Designing a small binder for an acyl-CoA thioester hydrolase

The binder covers a patch of strands and neighbouring loops on an acyl-CoA thioester hydrolase from Micrococcales. This surface mixes nonpolar side chains with positively charged arginine and lysine. All the structures and binding outcomes described here are computational predictions, and none comes from an assay.

The target sequence is: MSDHPSSSSRFTAKIGLRWGDMDAYGHVNNVQYHRLLEEARIRAFSHWFHASGSERMLRSGVLLARQEIEFLSQLTYRPEPVSIEMWITRIGGASWEMAYDIGDPDSETVYARAESTLVAFDTAAQRPRKLGEDERSALRAYLGEPAAMRRRR

The starting binder, 90 residues long, is: GAIKHILAYQNDEVDNVILVIVVDEDGKVTAFVIDLDDDDREFIDAELIFSEGNIHKFRFRDRDGDLFVITVTVFDDGTIEATVELESRN

The two are predicted to dock like this:
Amino acid sequence: MSDHPSSSSRFTAKIGLRWGDMDAYGHVNNVQYHRLLEEARIRAFSHWFHASGSERMLRSGVLLARQEIEFLSQLTYRPEPVSIEMWITRIGGASWEMAYDIGDPDSETVYARAESTLVAFDTAAQRPRKLGEDERSALRAYLGEPAAMRRRR
Amino acid sequence: GAIKHILAYQNDEVDNVILVIVVDEDGKVTAFVIDLDDDDREFIDAELIFSEGNIHKFRFRDRDGDLFVITVTVFDDGTIEATVELESRN
């Protein structure tokens, strides 16, 4: 499913579930959703920034400033991975926002939706840094509409 | 290495900012502000205006020219607390 014009792209990572991620009722523990999103985000950054020559992003650091998750359907353990679809919703000077859908491969089921705000960081200088034009171009290829979150500021 | 603290912050007087607070190994504290409503601005390097013991204060000016003070308290376990208050309107 796409809620953006056909000229935009989303990146999808397949992330395996772990039995230890389950709570006593057999559902993915809410805390573990953050781990799933982080793993997916790392794969997306590797894909997005490798082609642009932006290994700087991977080595310089990225800070997670904010993350919001809405739980839409219960996710229980299974050996098959979930699909985490990711795209960009805003690009600033030193920050960007991205959205996530956690669902099934080849299905319209969505277990959770999320949004994150990320900050580019310079580990050597210990300060935020400006996104380079190559990085901005890589992010722009995945620019789309905000996730359909129930609550807005 | 340095410890980085990142806070999404808002209150009645300041909207939609990210505070990036860095505490280095020597205990030096620096503060940066990213205004989420201002896509033109990369970040603000907030000015240190007070530092005594575990309390550090920084000043920044937003896009409208309003002045704000960030108060950072650094605890022994490496955690921090931060508040932002309006100092004056432009």

The binder's first three strands lie against the target's L63, A65, V119, F121 and P128. In the loop that follows, the binder's D39, E42 and D45 form salt bridges with the target's R90, K130 and R127, respectively. Every substitution is in the binder. Each mutant is built from and compared with the running best, initially the starting design.

The predicted affinity conferred by A8M+F32E trails that of the running best by a wide margin. In the binder, A8 on the first strand rests against the target's R66, and F32 on the third lies against the target's R127 and P128. The mutant has no reliable modelled pose, so its contacts are unknown. Replacing a ring with a charged group plausibly removes useful nonpolar surface, though methionine may also contribute.

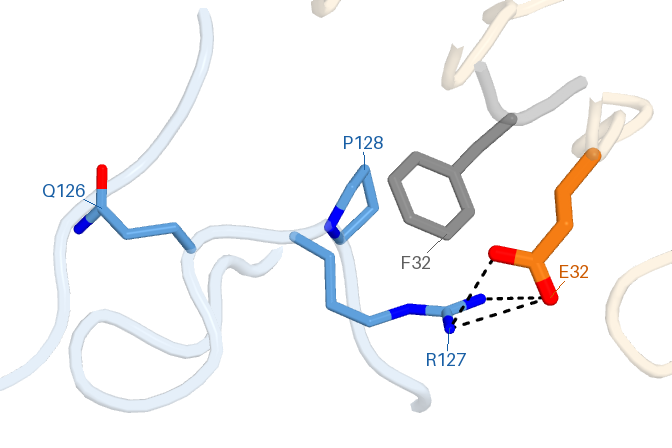
F32E beside the target's Q126, R127 and P128, with the old side chain gray, the new one orange and target residues blue. The close-ups each come from a single predicted structure, whose polar contacts are dashed; the description keeps to bonds found in a majority of the models.

If L36Y+E42M+F43K is introduced, binding is predicted to weaken sharply. These loop residues originally meet the target's T117 (L36), G93 and K130 (E42), and P128 and R129 (F43). Again the complex cannot be placed with confidence. Methionine cannot keep the salt bridge, and lysine brings positive charge to an already positive region, so either could be at fault, as could the bulkier tyrosine.

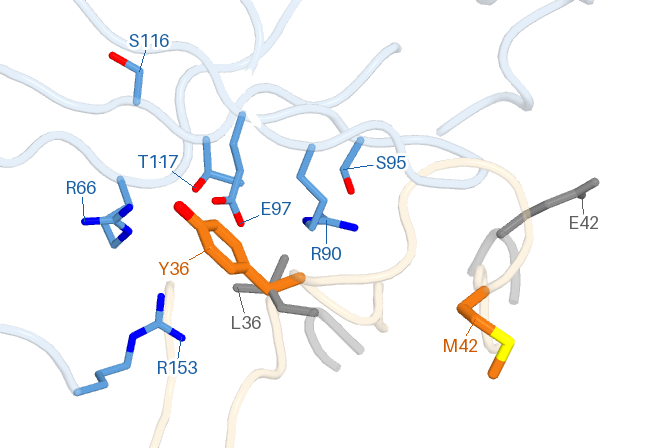
L36Y+E42M laid onto the earlier design's pose, with target residues including R90, S95, E97 and T117.

In simulations of the complex, the K4P+E42D mutant is predicted to bind more favorably than the running best. On the first strand, K4 touches the target's L63 and F121, while proline keeps only the F121 contact. D42, though shorter than glutamate, retains both the contact with target G93 and the salt bridge to target K130. Removing a charge beside nonpolar residues may help, but the contacts offer no clear explanation. Both substitutions enter the running best.

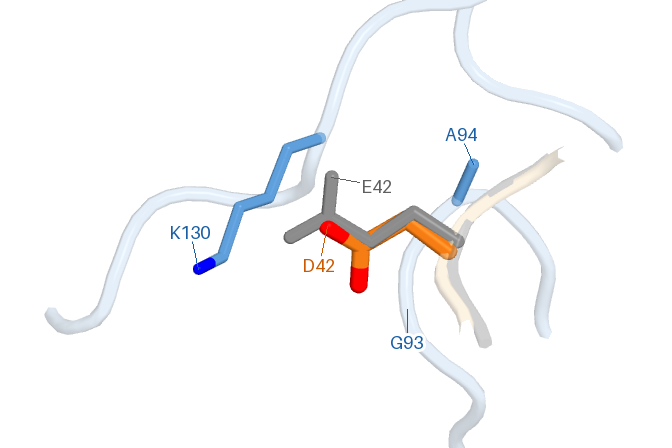
E42D with the target's G93, A94 and K130.

I3V+V20A+F43W is expected to leave the complex about as strong as before. Binder position 3 only grazes the target's Q126 with either side chain. On the second strand, alanine gives up the hold V20 has on the target's F121 and P128. Meanwhile tryptophan extends position 43 from target P128 to A94, R129 and K130 as well. Loss and gain may cancel, and the mutant is set aside.

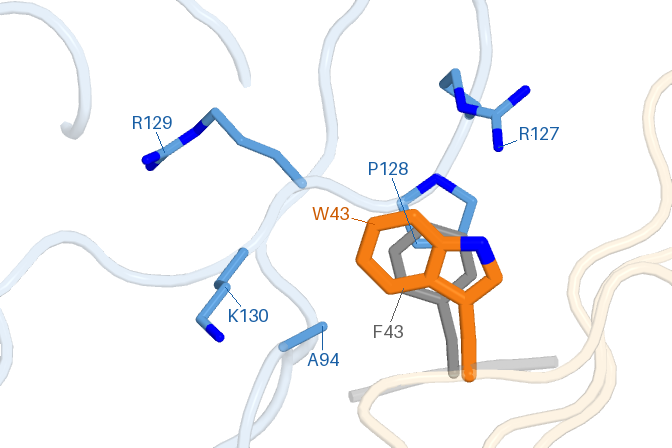
F43W with the target's A94 and R127 through K130.

The computed affinity conferred by A2W+F32W+D45R falls below that of the running best. Near the binder's N terminus, A2 sits against the target's Q126, which the larger tryptophan hardly reaches. W32 keeps phenylalanine's partners, target R127 and P128. R45 loses the salt bridge to target R127 and finds no lasting replacement. This charge reversal is the likeliest cause, although it is not tested alone.

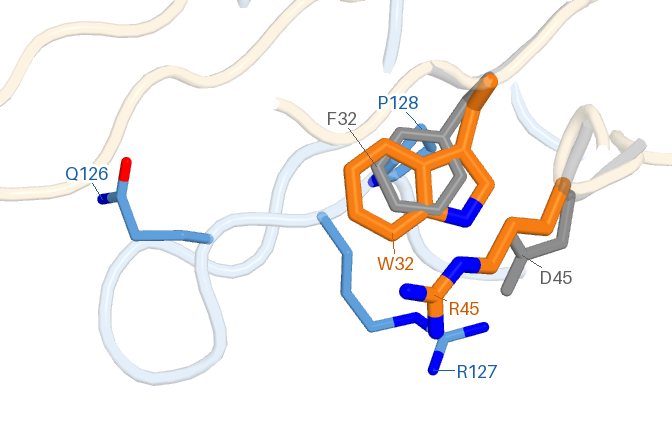
F32W+D45R near the target's Q126, R127 and P128.

With I18F+V22Q+I34Y, binding is predicted to become much weaker. In the running best, I18 and V22 on the second strand meet the target's A65 and Q126, and I34 on the third meets the target's V119. No dependable pose emerges for the mutant. Aromatic rings may crowd the space between the strands and the target, while glutamine replaces a compact, strand-favoring residue with a flexible polar one.

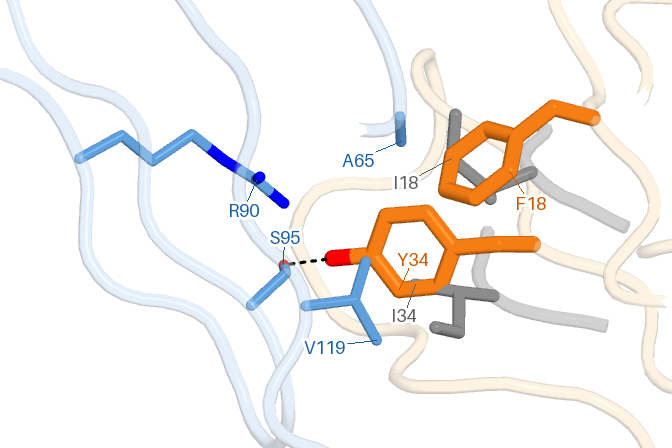
I34Y+I18F with the target's A65, R90, S95 and V119.

In simulations, the N16S+F32E mutant is predicted to bind far less favorably than the running best. Binder loop position 16 is peripheral, brushing the target's R66 before and after. E32 still touches target P128 but loses R127, forming no salt bridge despite the opposite charge. Both mutants containing F32E fare very poorly, which suggests that this spot needs a broad surface against the arginine's chain and the proline ring more than it needs a charge.

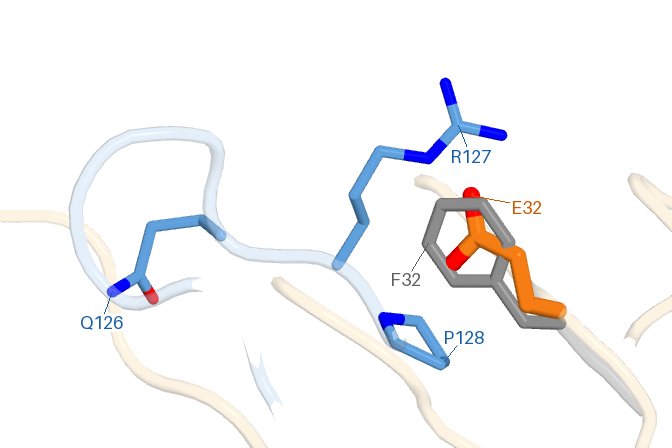
F32E beside the target's Q126, R127 and P128.

I3L+I18L+F32Y is expected to weaken the complex. L3 still just skims the target's Q126, L18 still meets target A65, and Y32 still covers target R127 and P128, so the contacts do not explain the decline. One possibility is that the binder's strands prefer isoleucine, whose branch next to the backbone suits an extended chain better than leucine's shape does.

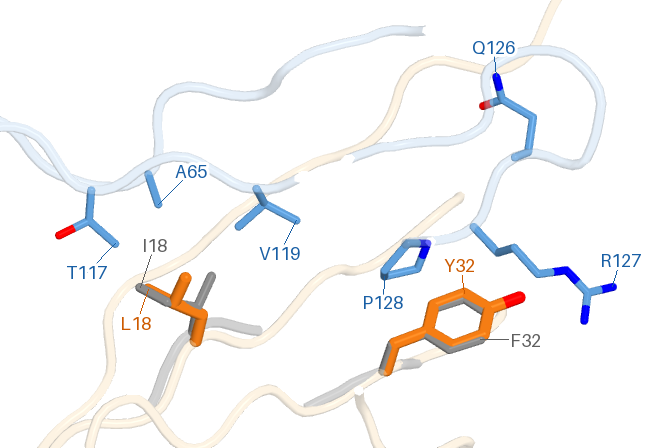
F32Y+I18L with the target's A65, T117, V119, Q126, R127 and P128.

The predicted affinity conferred by I6A+F43P+I80V exceeds that of the running best. On the first strand, alanine keeps isoleucine's contacts with the target's L63 and A65 but releases V119. In the loop, proline holds target P128 and adds A94. Position 80 makes no steady contact with the target either way. Elsewhere, the binder's P4, I18 and I34 pick up target L63, V119 and A94, respectively, although L36 leaves target T117. Smaller side chains may let the surfaces settle closer. All three substitutions are carried forward.

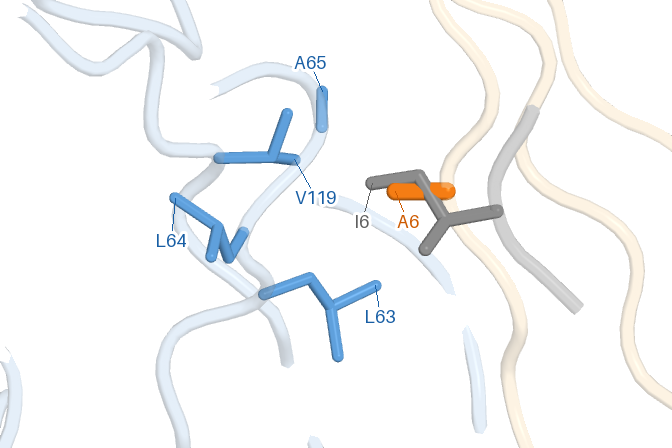
I6A with the target's L63, L64, A65 and V119.

If A8W+L36E+P43I is introduced, predicted binding stays about the same. Position 8 keeps target R66 and adds packing and a backbone hydrogen bond with target A65, while isoleucine at 43 adds target R129. Unlike the loosely placed L36, E36 forms a salt bridge with target R90. However, it also lies near the target's negative E97, and the binder's D39 loses its own bridge to R90. The new pairing seems merely to replace the old, and the running best stands.

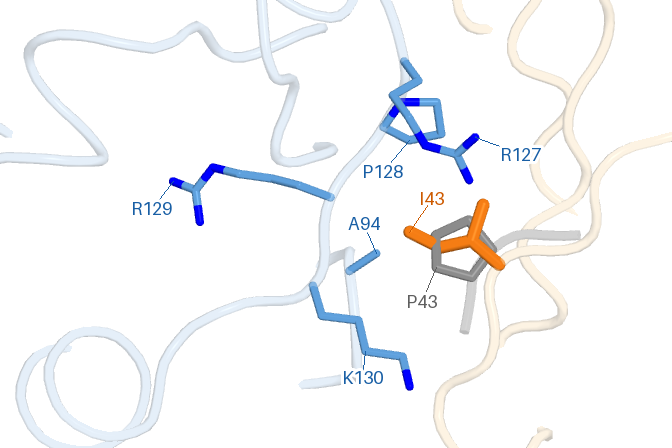
P43I with the target's A94 and R127 through K130.

In simulations, the A8P+I34V mutant is predicted to bind about as favorably as the running best. Proline shifts position 8 from the target's R66 to A65. Valine trades isoleucine's contacts with target A94 and V119 for one with P128, and the binder's D42 stops packing against target K130. These look like even exchanges, and neither substitution is adopted here.

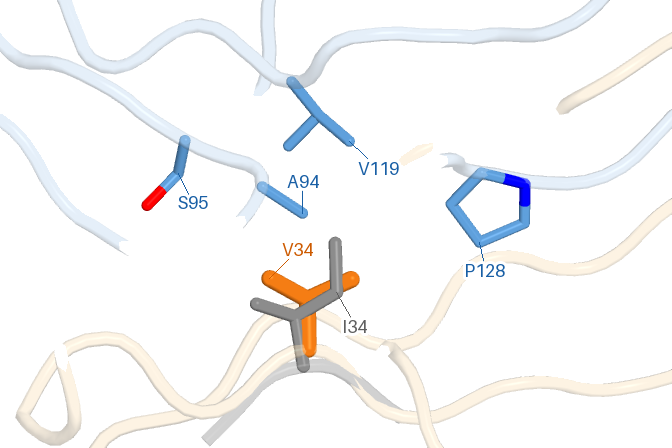
I34V with the target's A94, S95, V119 and P128.

A6F+I34A is expected to loosen the complex. Phenylalanine loses alanine's contacts with the target's L63 and A65, perhaps because the ring cannot fit. A34 gives up target V119 and scarcely reaches A94. The binder's loop also changes partners: D35 now pairs with target R90, while D39 and D42 lose their salt bridges. One side chain may be too large and the other too small.

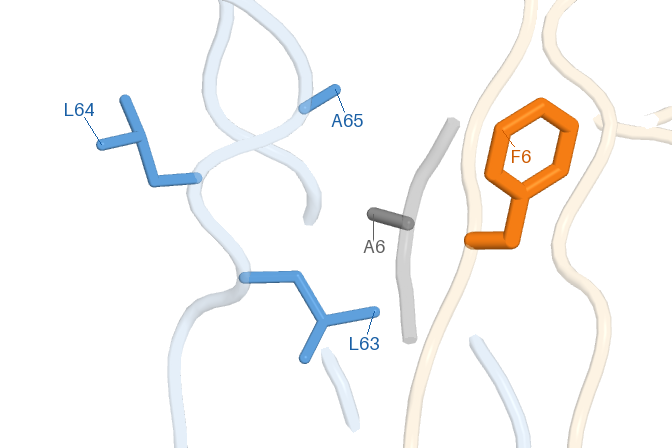
A6F with the target's L63, L64 and A65.

The computed affinity conferred by I18V+I34V+R41G surpasses that of the running best. V18 keeps the target's A65 and V119, while V34 keeps A94 and swaps V119 for P128. R41 has no steady target partner, and its glycine replacement lightly touches target G93, A94 and K130. The binder's V20 gains target L63, L36 regains T117, and D37 gains a hydrogen bond to R90, although D42 loses its bridge to K130. Removing a positive charge and freeing the backbone may help the loop fit, but no substitution is isolated. This mutant becomes the running best.

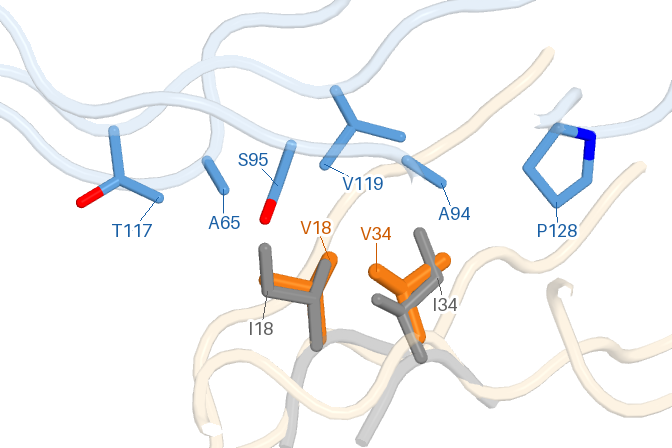
I34V+I18V with the target's A65, A94, S95, T117, V119 and P128.

With A2V+A8L+G41S, binding is predicted to weaken. V2 keeps alanine's contact with the target's Q126, L8 rests more firmly on target R66, and S41 makes the same faint contacts as glycine. The clearest loss is the salt bridge between the binder's D37 and the target's R90. Serine may restrict a loop shape that glycine allows, though the other substitutions cannot be excluded.

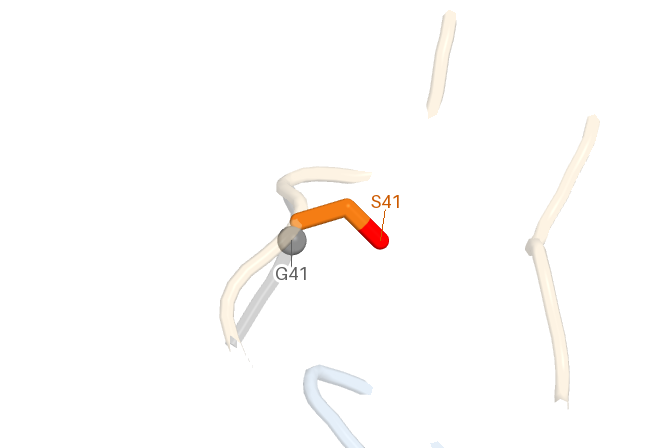
G41S, with no target residue close enough to be drawn.

In simulations, the A8Q+F32Y+D40E mutant is predicted to bind roughly as well as the running best. Where A8 barely reaches the target, glutamine lies against A65 and R66 and hydrogen-bonds to T117. Y32 preserves the contacts with target R127 and P128, and E40 keeps the backbone hydrogen bond to target K130. The binder's D37 loses its hydrogen bond to target R90, perhaps offsetting the gain, and the mutant is not kept.

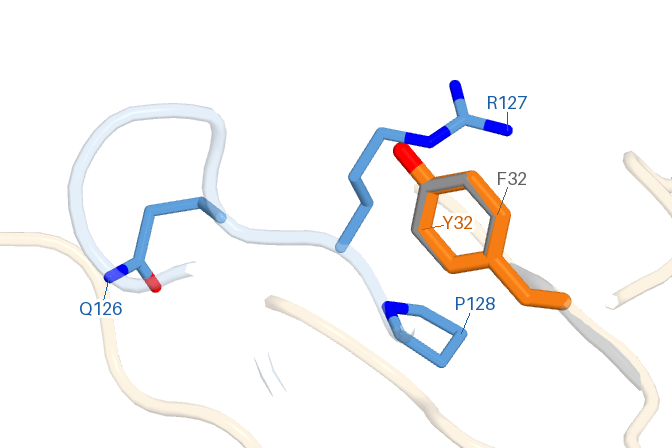
F32Y with the target's Q126, R127 and P128.

The best design overall carries K4P+I6A+I18V+I34V+R41G+E42D+F43P+I80V. It is predicted to bind far better than the starting design, with a confidently modelled interface.

Its sequence is: GAIPHALAYQNDEVDNVVLVIVVDEDGKVTAFVVDLDDDDGDPIDAELIFSEGNIHKFRFRDRDGDLFVITVTVFDDGTVEATVELESRN

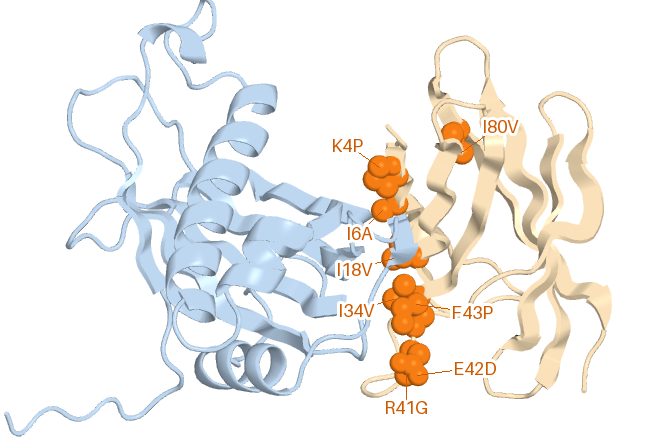
The whole final complex, with the target pale blue, the binder pale orange and side chains that differ from the start as orange spheres.

The predictions favor a binder face of compact nonpolar side chains. Proline at 4, alanine at 6 and valines at 18, 20, 22 and 34 together cover the target's L63, A65, A94, V119, F121 and P128. Position 32 favors an aromatic ring over target R127 and P128, with phenylalanine retained and tyrosine tolerated in one combination. Proline at 43 fits beside target P128, though larger nonpolar residues also appear acceptable. Position 8 accepts varied side chains without a clear benefit.

In the loop, the predictions favor aspartates at 37 and 39 facing the target's R90 and at 45 facing R127, along with glycine at 41 and backbone hydrogen bonds to target G93. They disfavor mutants with aromatic bulk at 6, 18 or 34, alanine at 34, glutamate at 32, or positive charge at 43 or 45. Because substitutions always arrive together, these preferences remain inferences, but they point to close nonpolar packing bordered by negative charge.